# Nanobody design against Arcpr_1116, swap by swap

The target is the UPF0292 protein Arcpr_1116, from Archaeoglobales.

Target sequence: MINYGDFIKALEELIERARDGAVVLVEGRRDVKALRELGVEGKILPISNIPRAKLIELVEGDVIILTDWDEKGERLKREIFEKLLSNGVVADVSIRRKIFSAVNVTEVEDLAKLVFKLHTHPRPL

Starting nanobody, numbered sequentially along the chain: QVQLVESGGGLVQPGRSLRLSCAASGYRFSNVPAAWYRQAPGKQRELVASISGTGTTIYADSVKGRFTISRDNGKNTVYLQMNSLKPEDTAVYYCNVLGSDYWGQGTQVTVSS

The predicted pose of the binder on its target:
Amino acid sequence: MINYGDFIKALEELIERARDGAVVLVEGRRDVKALRELGVEGKILPISNIPRAKLIELVEGDVIILTDWDEKGERLKREIFEKLLSNGVVADVSIRRKIFSAVNVTEVEDLAKLVFKLHTHPRPL
Amino acid sequence: QVQLVESGGGLVQPGRSLRLSCAASGYRFSNVPAAWYRQAPGKQRELVASISGTGTTIYADSVKGRFTISRDNGKNTVYLQMNSLKPEDTAVYYCNVLGSDYWGQGTQVTVSS
């Protein structure tokens, strides 16, 4: 079940936050590409490619954790959230929940396909 | 709230070209996915072309090779270049951003001898 309205609303929030300077943390480079296809600008860091200690040096201020909606992604989210908290940064994990609660895919890299699907199907006026 | 204004339509002979523009006010949506749709009398609105945040494009089979979607982020504007126009391309053309419910008034394209 997909609530397209809630999905688009959560994406718009993500886009606005990133445009205003939030750093978005994702798992890998394919996730970065997917978010760029959705129009997310600003700093997007693929955390699989960054040592945890180095990650603390690369972020400050507003941070959003957007990992996959599965056991691995949840574990990674918790690990990064706690690491950042211990260094004085409270990361946002709510946008991740809003997005994945609205859709039936579990991977960030598949989110662009959903928006593509919206563009390719006719919608009544 | 986002406002979309389509322009560039008109009456042209078959084989000619037109360039449509979609200007978005509110400047918050550069690089956001966008699309052109068209609706002919008595038909449902159909996708013509789309462009992603990275510039990846998709075209309806009926317009491939003849139409090109593009954007200018500096002007917050999306374009549709329409070449080799046919009577079957006659429709009101609409743009859309991020698959949302934001629609403009559309611009009429009429291709007739």

All structures here are computer models, and the effects on binding are predicted from those models rather than measured.

## 1. Leu98 in CDR3

The first mutant puts asparagine in place of the nanobody's Leu98, and is predicted to impair binding severely. In the starting design, this leucine rests against Ile8 and Glu12 on a target helix. With asparagine, no reliable binding arrangement emerges. Asparagine is similar in size but polar, so the likely problem is losing a hydrophobic partner for Ile8. The starting design remains the current lead.

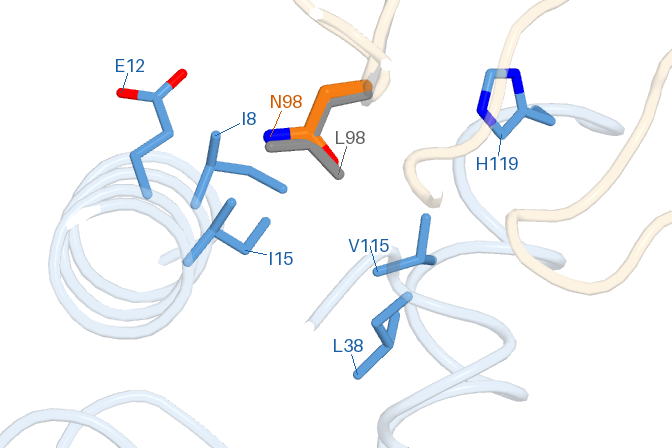
Asparagine in place of Leu98, overlaid on the earlier pose near target Ile8 and Glu12, with the old side chain gray, the new one orange and target residues blue. These views use one predicted model apiece and draw its polar contacts as dashes; some don't hold up in repeat predictions, and the text doesn't count them.

## 2. Asn31, Ile58 and Tyr102

This mutant has glutamate in place of Asn31, lysine in place of Ile58 and aspartate in place of Tyr102. Together they are predicted to impair binding badly, and the model cannot place the nanobody with confidence.

In the current lead, Asn31 in CDR1 hydrogen-bonds to target Glu41, Ile58 in CDR2 lies against target Phe116, and Tyr102 in CDR3 grazes target Glu12. The swaps could bring acids up against acids and put a charge on an aromatic surface, but their effects cannot be separated.

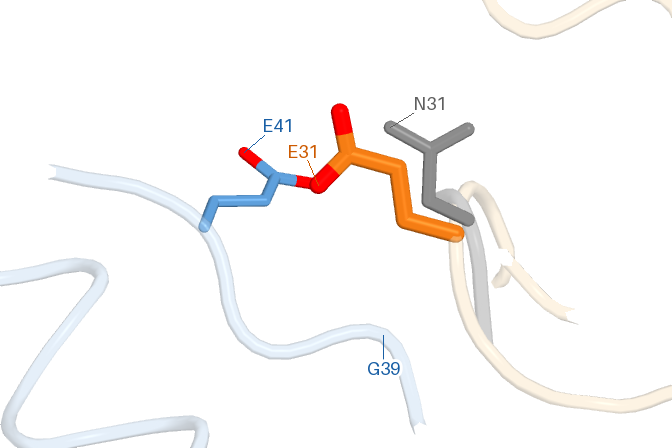
Glutamate in place of Asn31, overlaid on the earlier pose beside target Gly39 and Glu41.

## 3. Phe29 in CDR1

Proline in place of Phe29 is predicted to improve binding. Neither side chain does more than brush target Arg19. The difference shows up next door, where the nanobody's Arg28 trades a backbone hydrogen bond with Arg19 for a salt bridge to target Asp20. Proline restricts the backbone, and may settle the loop in a shape that suits this pairing. The Pro29 mutant becomes the current lead.

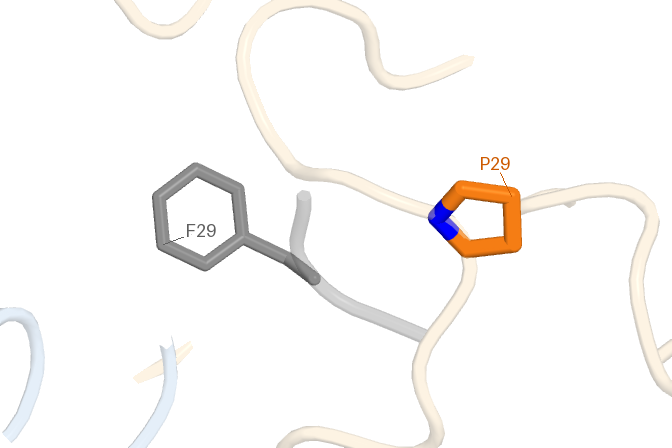
Proline in place of Phe29, with the old binder overlaid on the new pose and no target residue near enough to draw.

## 4. Gly53 in CDR2

With glutamate in place of Gly53, the prediction is a large impairment of binding. The glycine makes a backbone-to-backbone hydrogen bond with target Glu37, so the chains run very close here. The mutant has no convincing pose. A long, acidic side chain probably struggles to fit so near the target's backbone, and Glu37 may repel it too.

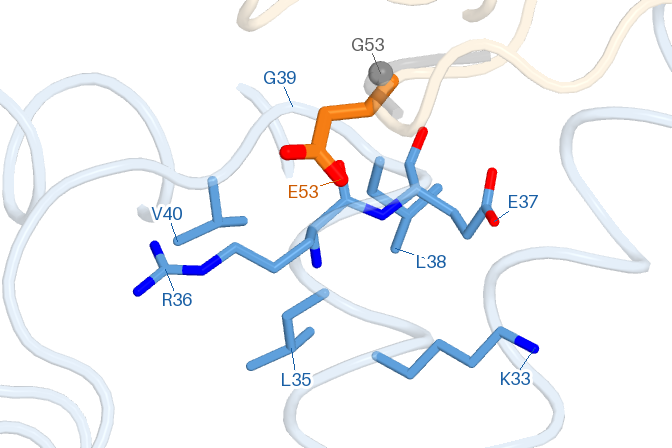
Glutamate in place of Gly53, overlaid on the earlier pose near target Arg36, Glu37, Leu38 and Gly39.

## 5. Ser52 in CDR2

Glutamate in place of Ser52 is predicted to impair binding sharply. The small serine sits against target Glu37 and Phe116 and hydrogen-bonds to Glu37. Glutamate is larger, cannot normally donate that bond, and carries the same charge as the would-be partner. Any of these could explain why the modelled complex becomes uncertain.

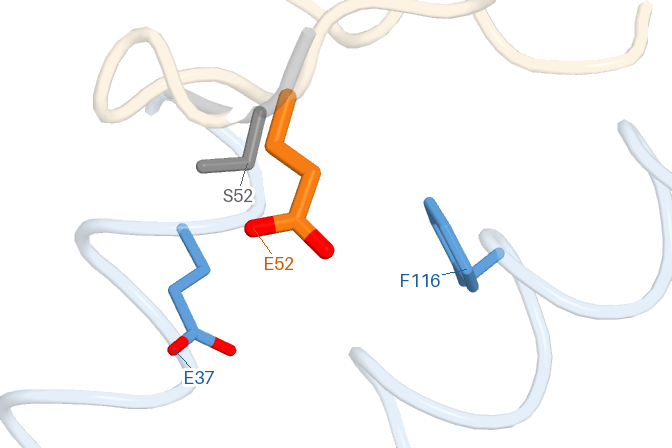
Glutamate in place of Ser52, with target Glu37 and Phe116.

## 6. Pro29 in CDR1

Tyrosine in place of Pro29 leaves predicted binding essentially unchanged. Where proline only skimmed target Arg19, the tyrosine ring lies against target Ile15 and Glu16. Meanwhile, the nanobody's Arg28 loses its salt bridge to Asp20 and regains the backbone hydrogen bond with Arg19. The gains and losses appear to cancel, and the current lead keeps Pro29.

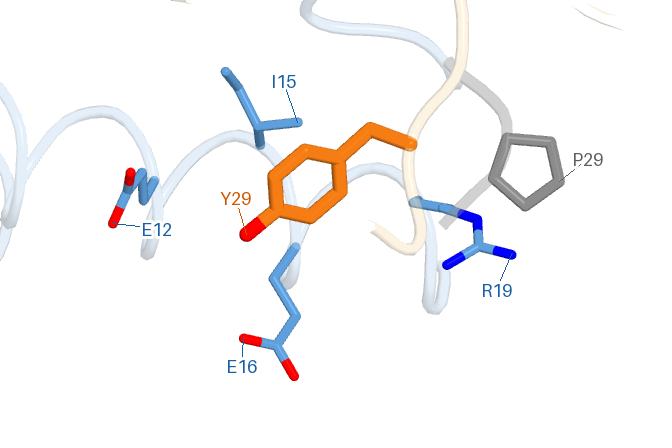
Tyrosine in place of Pro29, with target Glu12, Ile15, Glu16 and Arg19.

## 7. Gly99 in CDR3

Putting leucine in place of Gly99 is predicted to improve binding. Glycine, with no side chain, makes only glancing contact with target Leu118, His119 and Arg123. Leucine nestles among target Tyr4, Ile8, Val115, Leu118 and His119, and the residue forms backbone hydrogen bonds with Tyr4 and Arg123. The nanobody's framework Tyr37 also gains a hydrogen bond to His119.

The natural reading is that leucine fills a largely hydrophobic pocket that glycine left empty. Leu99 joins Pro29 in the current lead.

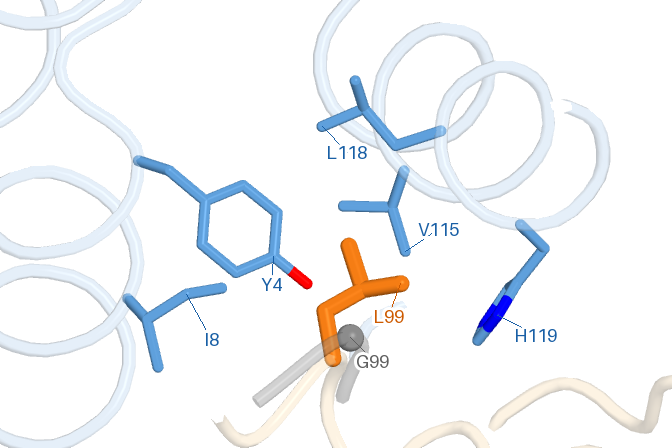
Leucine in place of Gly99, with target Tyr4, Ile8, Val115, Leu118 and His119.

## 8. Ser30 in CDR1

Arginine in place of Ser30 is predicted to impair binding. The serine lightly touches target Arg19 and Glu41, and the arginine just as lightly touches Gly39 and Glu41, without forming a salt bridge. Elsewhere, the nanobody's Arg28 loses its salt bridge to target Asp20, and its Tyr37 comes away from target Pro122. In this setting, the longer side chain seems to disturb existing contacts while offering little in return.

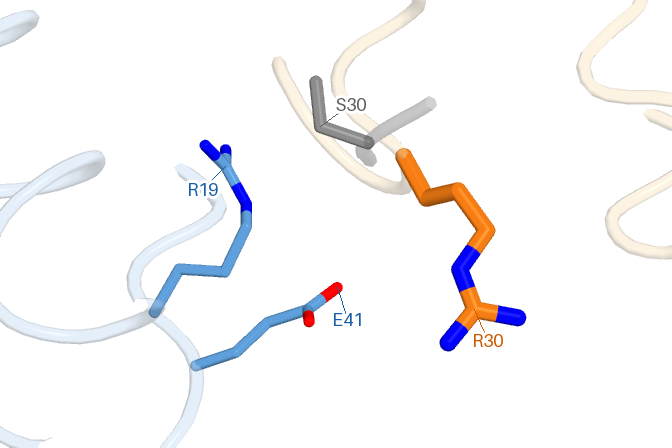
Arginine in place of Ser30, with target Arg19 and Glu41.

## 9. Ser52, Thr56 and Leu98

Here the nanobody has lysine in place of Ser52, valine in place of Thr56 and glutamate in place of Leu98. The combination is predicted to impair binding greatly, and yields no dependable pose.

In the current lead, Ser52 and Thr56 in CDR2 both hydrogen-bond to target Glu37. Valine has no hydroxyl to do so, and lysine, despite its complementary charge, may be too long for the serine's spot. Glu98 would put an acid beside target Ile8 and Glu12. No single swap can be assigned the blame.

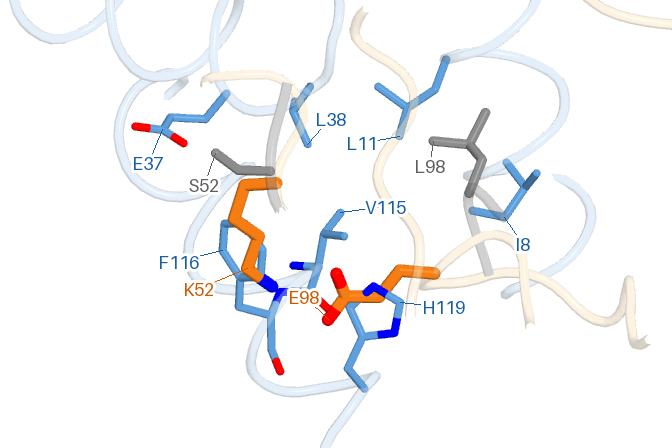
Glutamate in place of Leu98 and lysine in place of Ser52, overlaid on the earlier pose near target Ile8, Leu11, Glu37 and Phe116.

## 10. Arg28 in CDR1

The model predicts that aspartate in place of Arg28 impairs binding. The arginine forms salt bridges with target Glu16 and Asp20, despite lying close to the positive Arg19. Aspartate gives up those bridges, though it still touches Arg19 and makes a backbone hydrogen bond with it. The nanobody's Ser30 gains a backbone bond to Arg19 too, while its Tyr27 loses a hydrogen bond to target Glu12. The acids on this helix apparently matter more than its arginine.

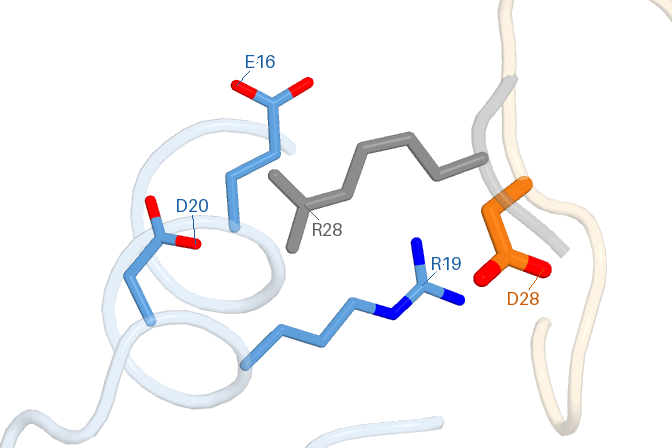
Aspartate in place of Arg28, with target Glu16, Arg19 and Asp20.

## 11. Gly53 in CDR2

Proline in place of Gly53 is predicted to impair binding heavily. The ring rests against target Glu37 and Gly39, but the backbone hydrogen bond with Glu37 is gone. Proline lacks a backbone NH and constrains the loop, either of which could break that bond. Over in CDR1, Arg28 also loses its salt bridge to target Glu16 and its contact with Arg19, suggesting a wider shift.

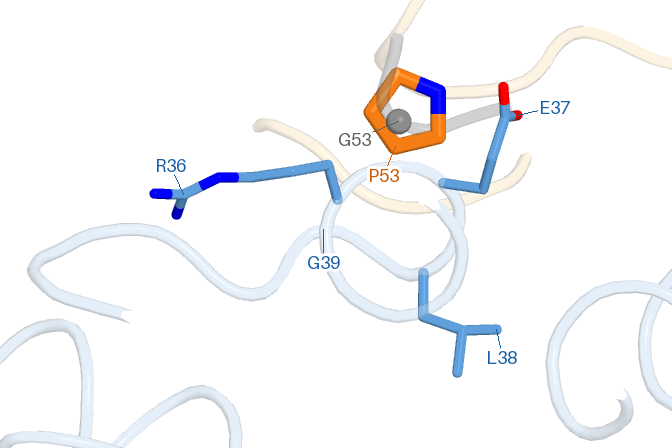
Proline in place of Gly53, with target Arg36, Glu37, Leu38 and Gly39.

## 12. Leu99 in CDR3

A large impairment of binding is predicted for tyrosine in place of Leu99. Of the pocket residues around the leucine, tyrosine holds on to only target Ile8, and the backbone hydrogen bonds with Tyr4 and Arg123 disappear. The nanobody's Tyr27 also loses its bond to target Glu12, and its Tyr37 leaves target Pro122. The pocket seems to have room for a branched aliphatic side chain, but not for this longer, rigid ring with its polar tip.

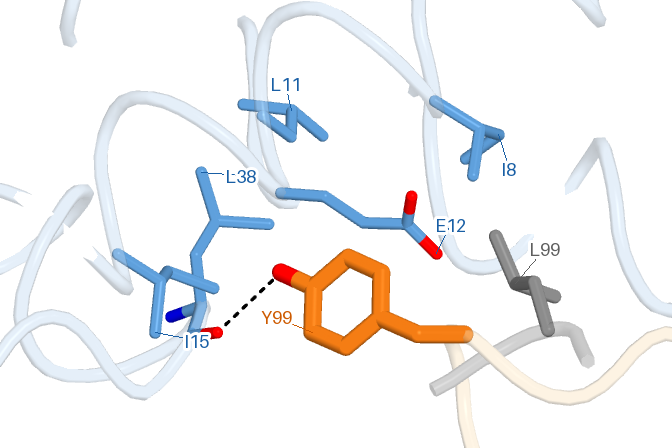
Tyrosine in place of Leu99, with the old binder overlaid on the new pose near target Ile8, Leu11, Glu12, Ile15 and Leu38.

## 13. Ser30, Gly53 and Thr54

This mutant combines arginine in place of Ser30, alanine in place of Gly53 and valine in place of Thr54. It is predicted to improve binding.

In CDR2, Ala53 preserves the backbone hydrogen bond with target Glu37. Val54 lies against target Arg36 and Glu37 as threonine did, minus the hydrogen bond. In CDR1, Arg30 leans on target Arg19 despite their like charges, while Arg28 moves off it. The nanobody's Pro29 now meets target Glu12 and Glu16, and its Ser50 meets His119, although Tyr37 leaves target Pro122 and Leu98 leaves Ile8.

Arg30 alone was unfavorable in mutant 8, so either the CDR2 swaps outweigh it or it behaves differently in their company. The contacts do not settle which. All three swaps pass into the current lead.

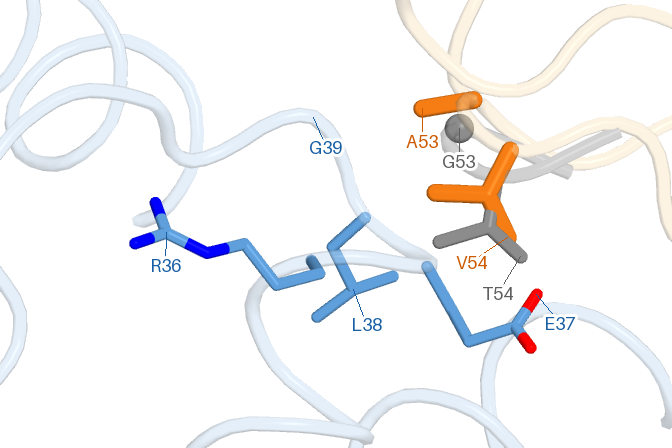
Alanine in place of Gly53 and valine in place of Thr54, with target Arg36, Glu37, Leu38 and Gly39.

## 14. Pro29, Pro33 and Asp101

Asparagine in place of Pro29, tyrosine in place of Pro33 and tryptophan in place of Asp101 are together predicted to impair binding severely.

In CDR1, Asn29 exchanges contact with target Glu12 and Glu16 for contact with Ile15 and a hydrogen bond to Arg19. Tyr33 reaches target Val115, Phe116 and His119, whereas proline touched Leu38. In CDR3, Trp101 finds target Gly5 and Leu125, where aspartate only grazed Arg123. However, the nanobody's Tyr27, Ser50 and Leu99 lose their packing against target Glu12, His119 and Arg123, respectively. The added bulk or the removal of prolines may unsettle the fit, but the cause is not isolated.

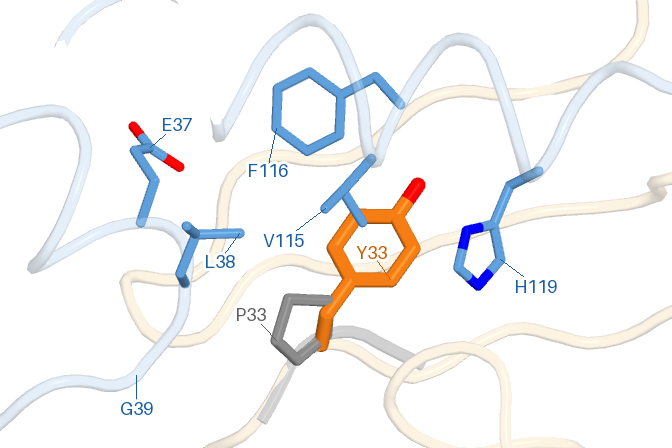
Tyrosine in place of Pro33, with target Leu38, Val115, Phe116 and His119.

## 15. Asn31 in CDR1

With serine in place of Asn31, binding is predicted to be impaired. Both residues only brush target Gly39 and Glu41, so local contacts do not explain the result. Elsewhere, the nanobody's Tyr27 and Pro29 come away from target Glu12, and new contacts from Arg28 to target Arg19, Pro33 to Val115 and Leu98 to Glu12 apparently fail to compensate. Asn31 may help hold the loop's shape.

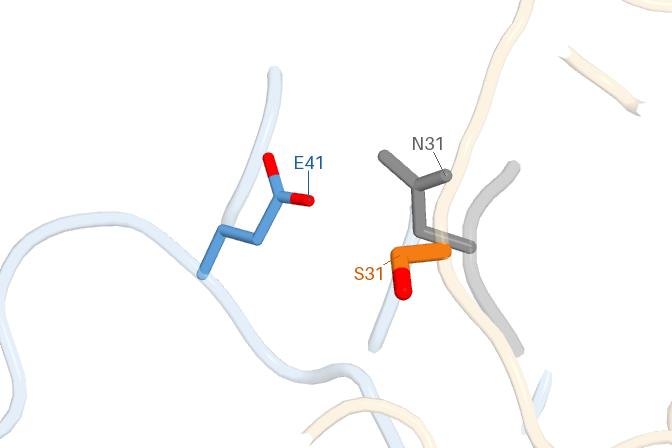
Serine in place of Asn31, beside target Glu41.

## 16. Pro29, Arg30 and Val54

The swaps here are serine in place of Pro29, glycine in place of Arg30 and threonine in place of Val54. Their predicted effect is to impair binding greatly.

Ser29 and Gly30 merely skim target Arg19, where their predecessors sat against Glu12, Glu16 and Arg19. The nanobody's Tyr27 and Leu99 also lose packing against target Glu12 and Arg123. Thr54 recovers its hydrogen bond to target Glu37, and Asp101 gains a salt bridge to Arg123, but these are not enough. Since earlier leads carried Thr54, a looser CDR1 is a plausible cause, though an unproven one.

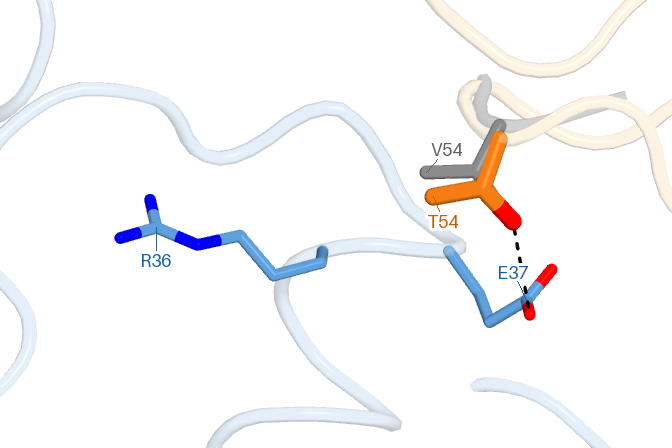
Threonine in place of Val54, with target Arg36 and Glu37.

## 17. Val32 in CDR1

Leucine in place of Val32 is predicted to impair binding sharply. Valine sits against target Ile15, while the larger leucine makes only faint contact with Ile15 and Leu38. The nanobody's Pro29 pulls away from target Glu12 and Glu16, and its Leu98 from Leu11, although Asp101 gains a salt bridge to target Arg123. Both side chains are hydrophobic, so shape is the likely issue: the extra length may push the loop out of position.

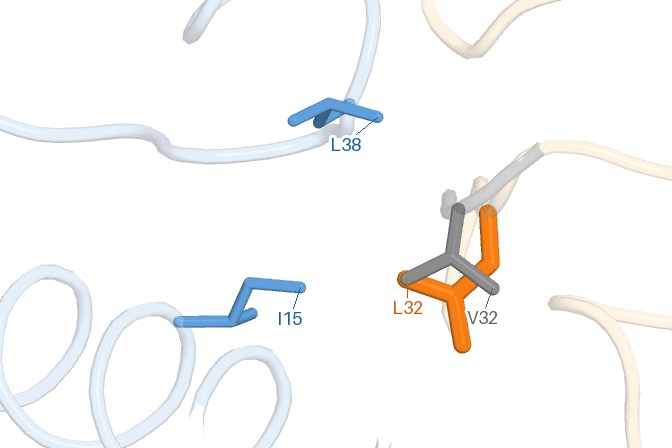
Leucine in place of Val32, with target Ile15 and Leu38.

## 18. Ala34, Asn96 and Leu99

This mutant carries leucine in place of Ala34, valine in place of Asn96 and aspartate in place of Leu99. Binding is predicted to be badly impaired, with no trustworthy pose.

In the current lead, Ala34 in CDR1 has no consistent target contact, and Asn96 in CDR3 only grazes target Arg123. Leu99 fills the pocket formed by target Ile8, Val115, Leu118 and His119. Burying a charge there is the obvious suspect, though the other swaps could disturb the nanobody's own structure.

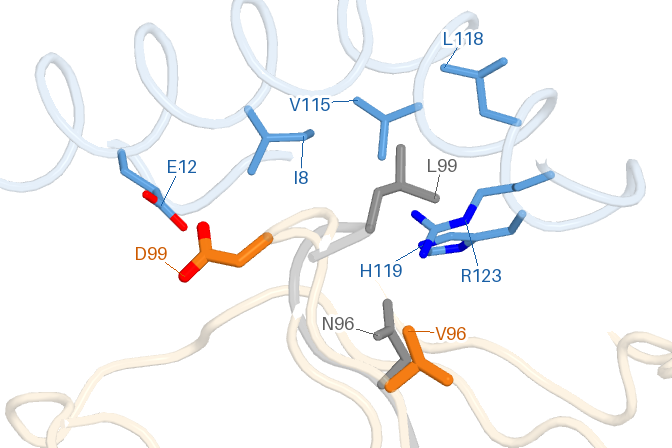
Aspartate in place of Leu99 and valine in place of Asn96, overlaid on the earlier pose near target Ile8, Val115, Leu118, His119 and Arg123.

## 19. Asp101 in CDR3

Proline in place of Asp101 is predicted to impair binding. The aspartate lightly touches target Arg123, and proline makes no lasting contact. In CDR1, Arg30 gains a salt bridge to target Glu16, but Tyr27 loses its packing on Glu12, and Pro29 leaves Glu12 and Glu16. A stiffer CDR3 may shift how the nanobody sits, though the contacts do not show how.

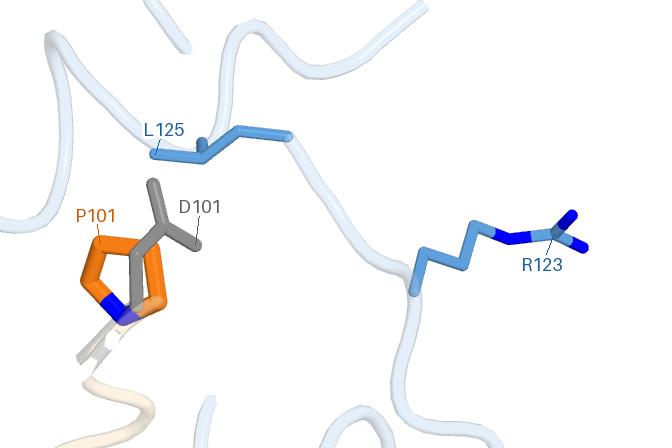
Proline in place of Asp101, with target Arg123 and Leu125.

## What this target wants from a binder

The best design overall is mutant 13, which differs from the start at Pro29, Arg30, Ala53, Val54 and Leu99. It is predicted to bind far better than the starting nanobody, with a confidently modelled interface.

Final sequence: QVQLVESGGGLVQPGRSLRLSCAASGYRPRNVPAAWYRQAPGKQRELVASISAVGTTIYADSVKGRFTISRDNGKNTVYLQMNSLKPEDTAVYYCNVLLSDYWGQGTQVTVSS

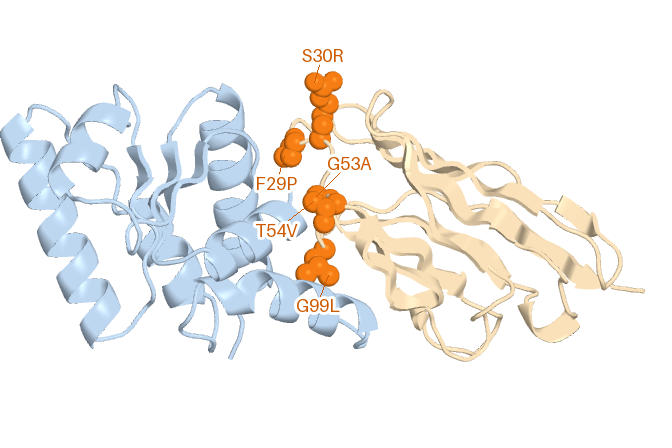
The whole final complex, with the target pale blue, the nanobody pale orange and the side chains that differ from the start shown as orange spheres.

In CDR3, the predictions favor leucines at 98 and 99. Leu98 rests on target Leu11, while Leu99 fills the pocket of Ile8, Val115, Leu118 and His119. The backbone at 99 and 100 hydrogen-bonds with target Arg123.

In CDR1, they favor a positive Arg28 facing target Glu16 and Asp20, and a compact Val32 against Ile15. Proline and tyrosine do about equally well at 29, and Asn31 is preferred to serine despite its faint contacts. Tyr27 bonds to target Glu12, and Arg30 is supported only alongside Ala53 and Val54.

In CDR2, they favor small residues around target Glu37: hydroxyl groups at 52 and 56, and glycine or alanine at 53 to keep the backbone hydrogen bond. The nanobody's Ile58 covers target Phe116, while its Ala35, Tyr37, Leu47 and Ser50 surround target His119.

The predictions argue against acids at 28, 52 and 53, polar replacements for the CDR3 leucines, extra bulk at 32 or 99, and proline at 53 or 101. A new contact is not enough by itself, as several mutants gain one yet are predicted to bind worse, often with CDR1 loosening its hold on the helix around target Glu12.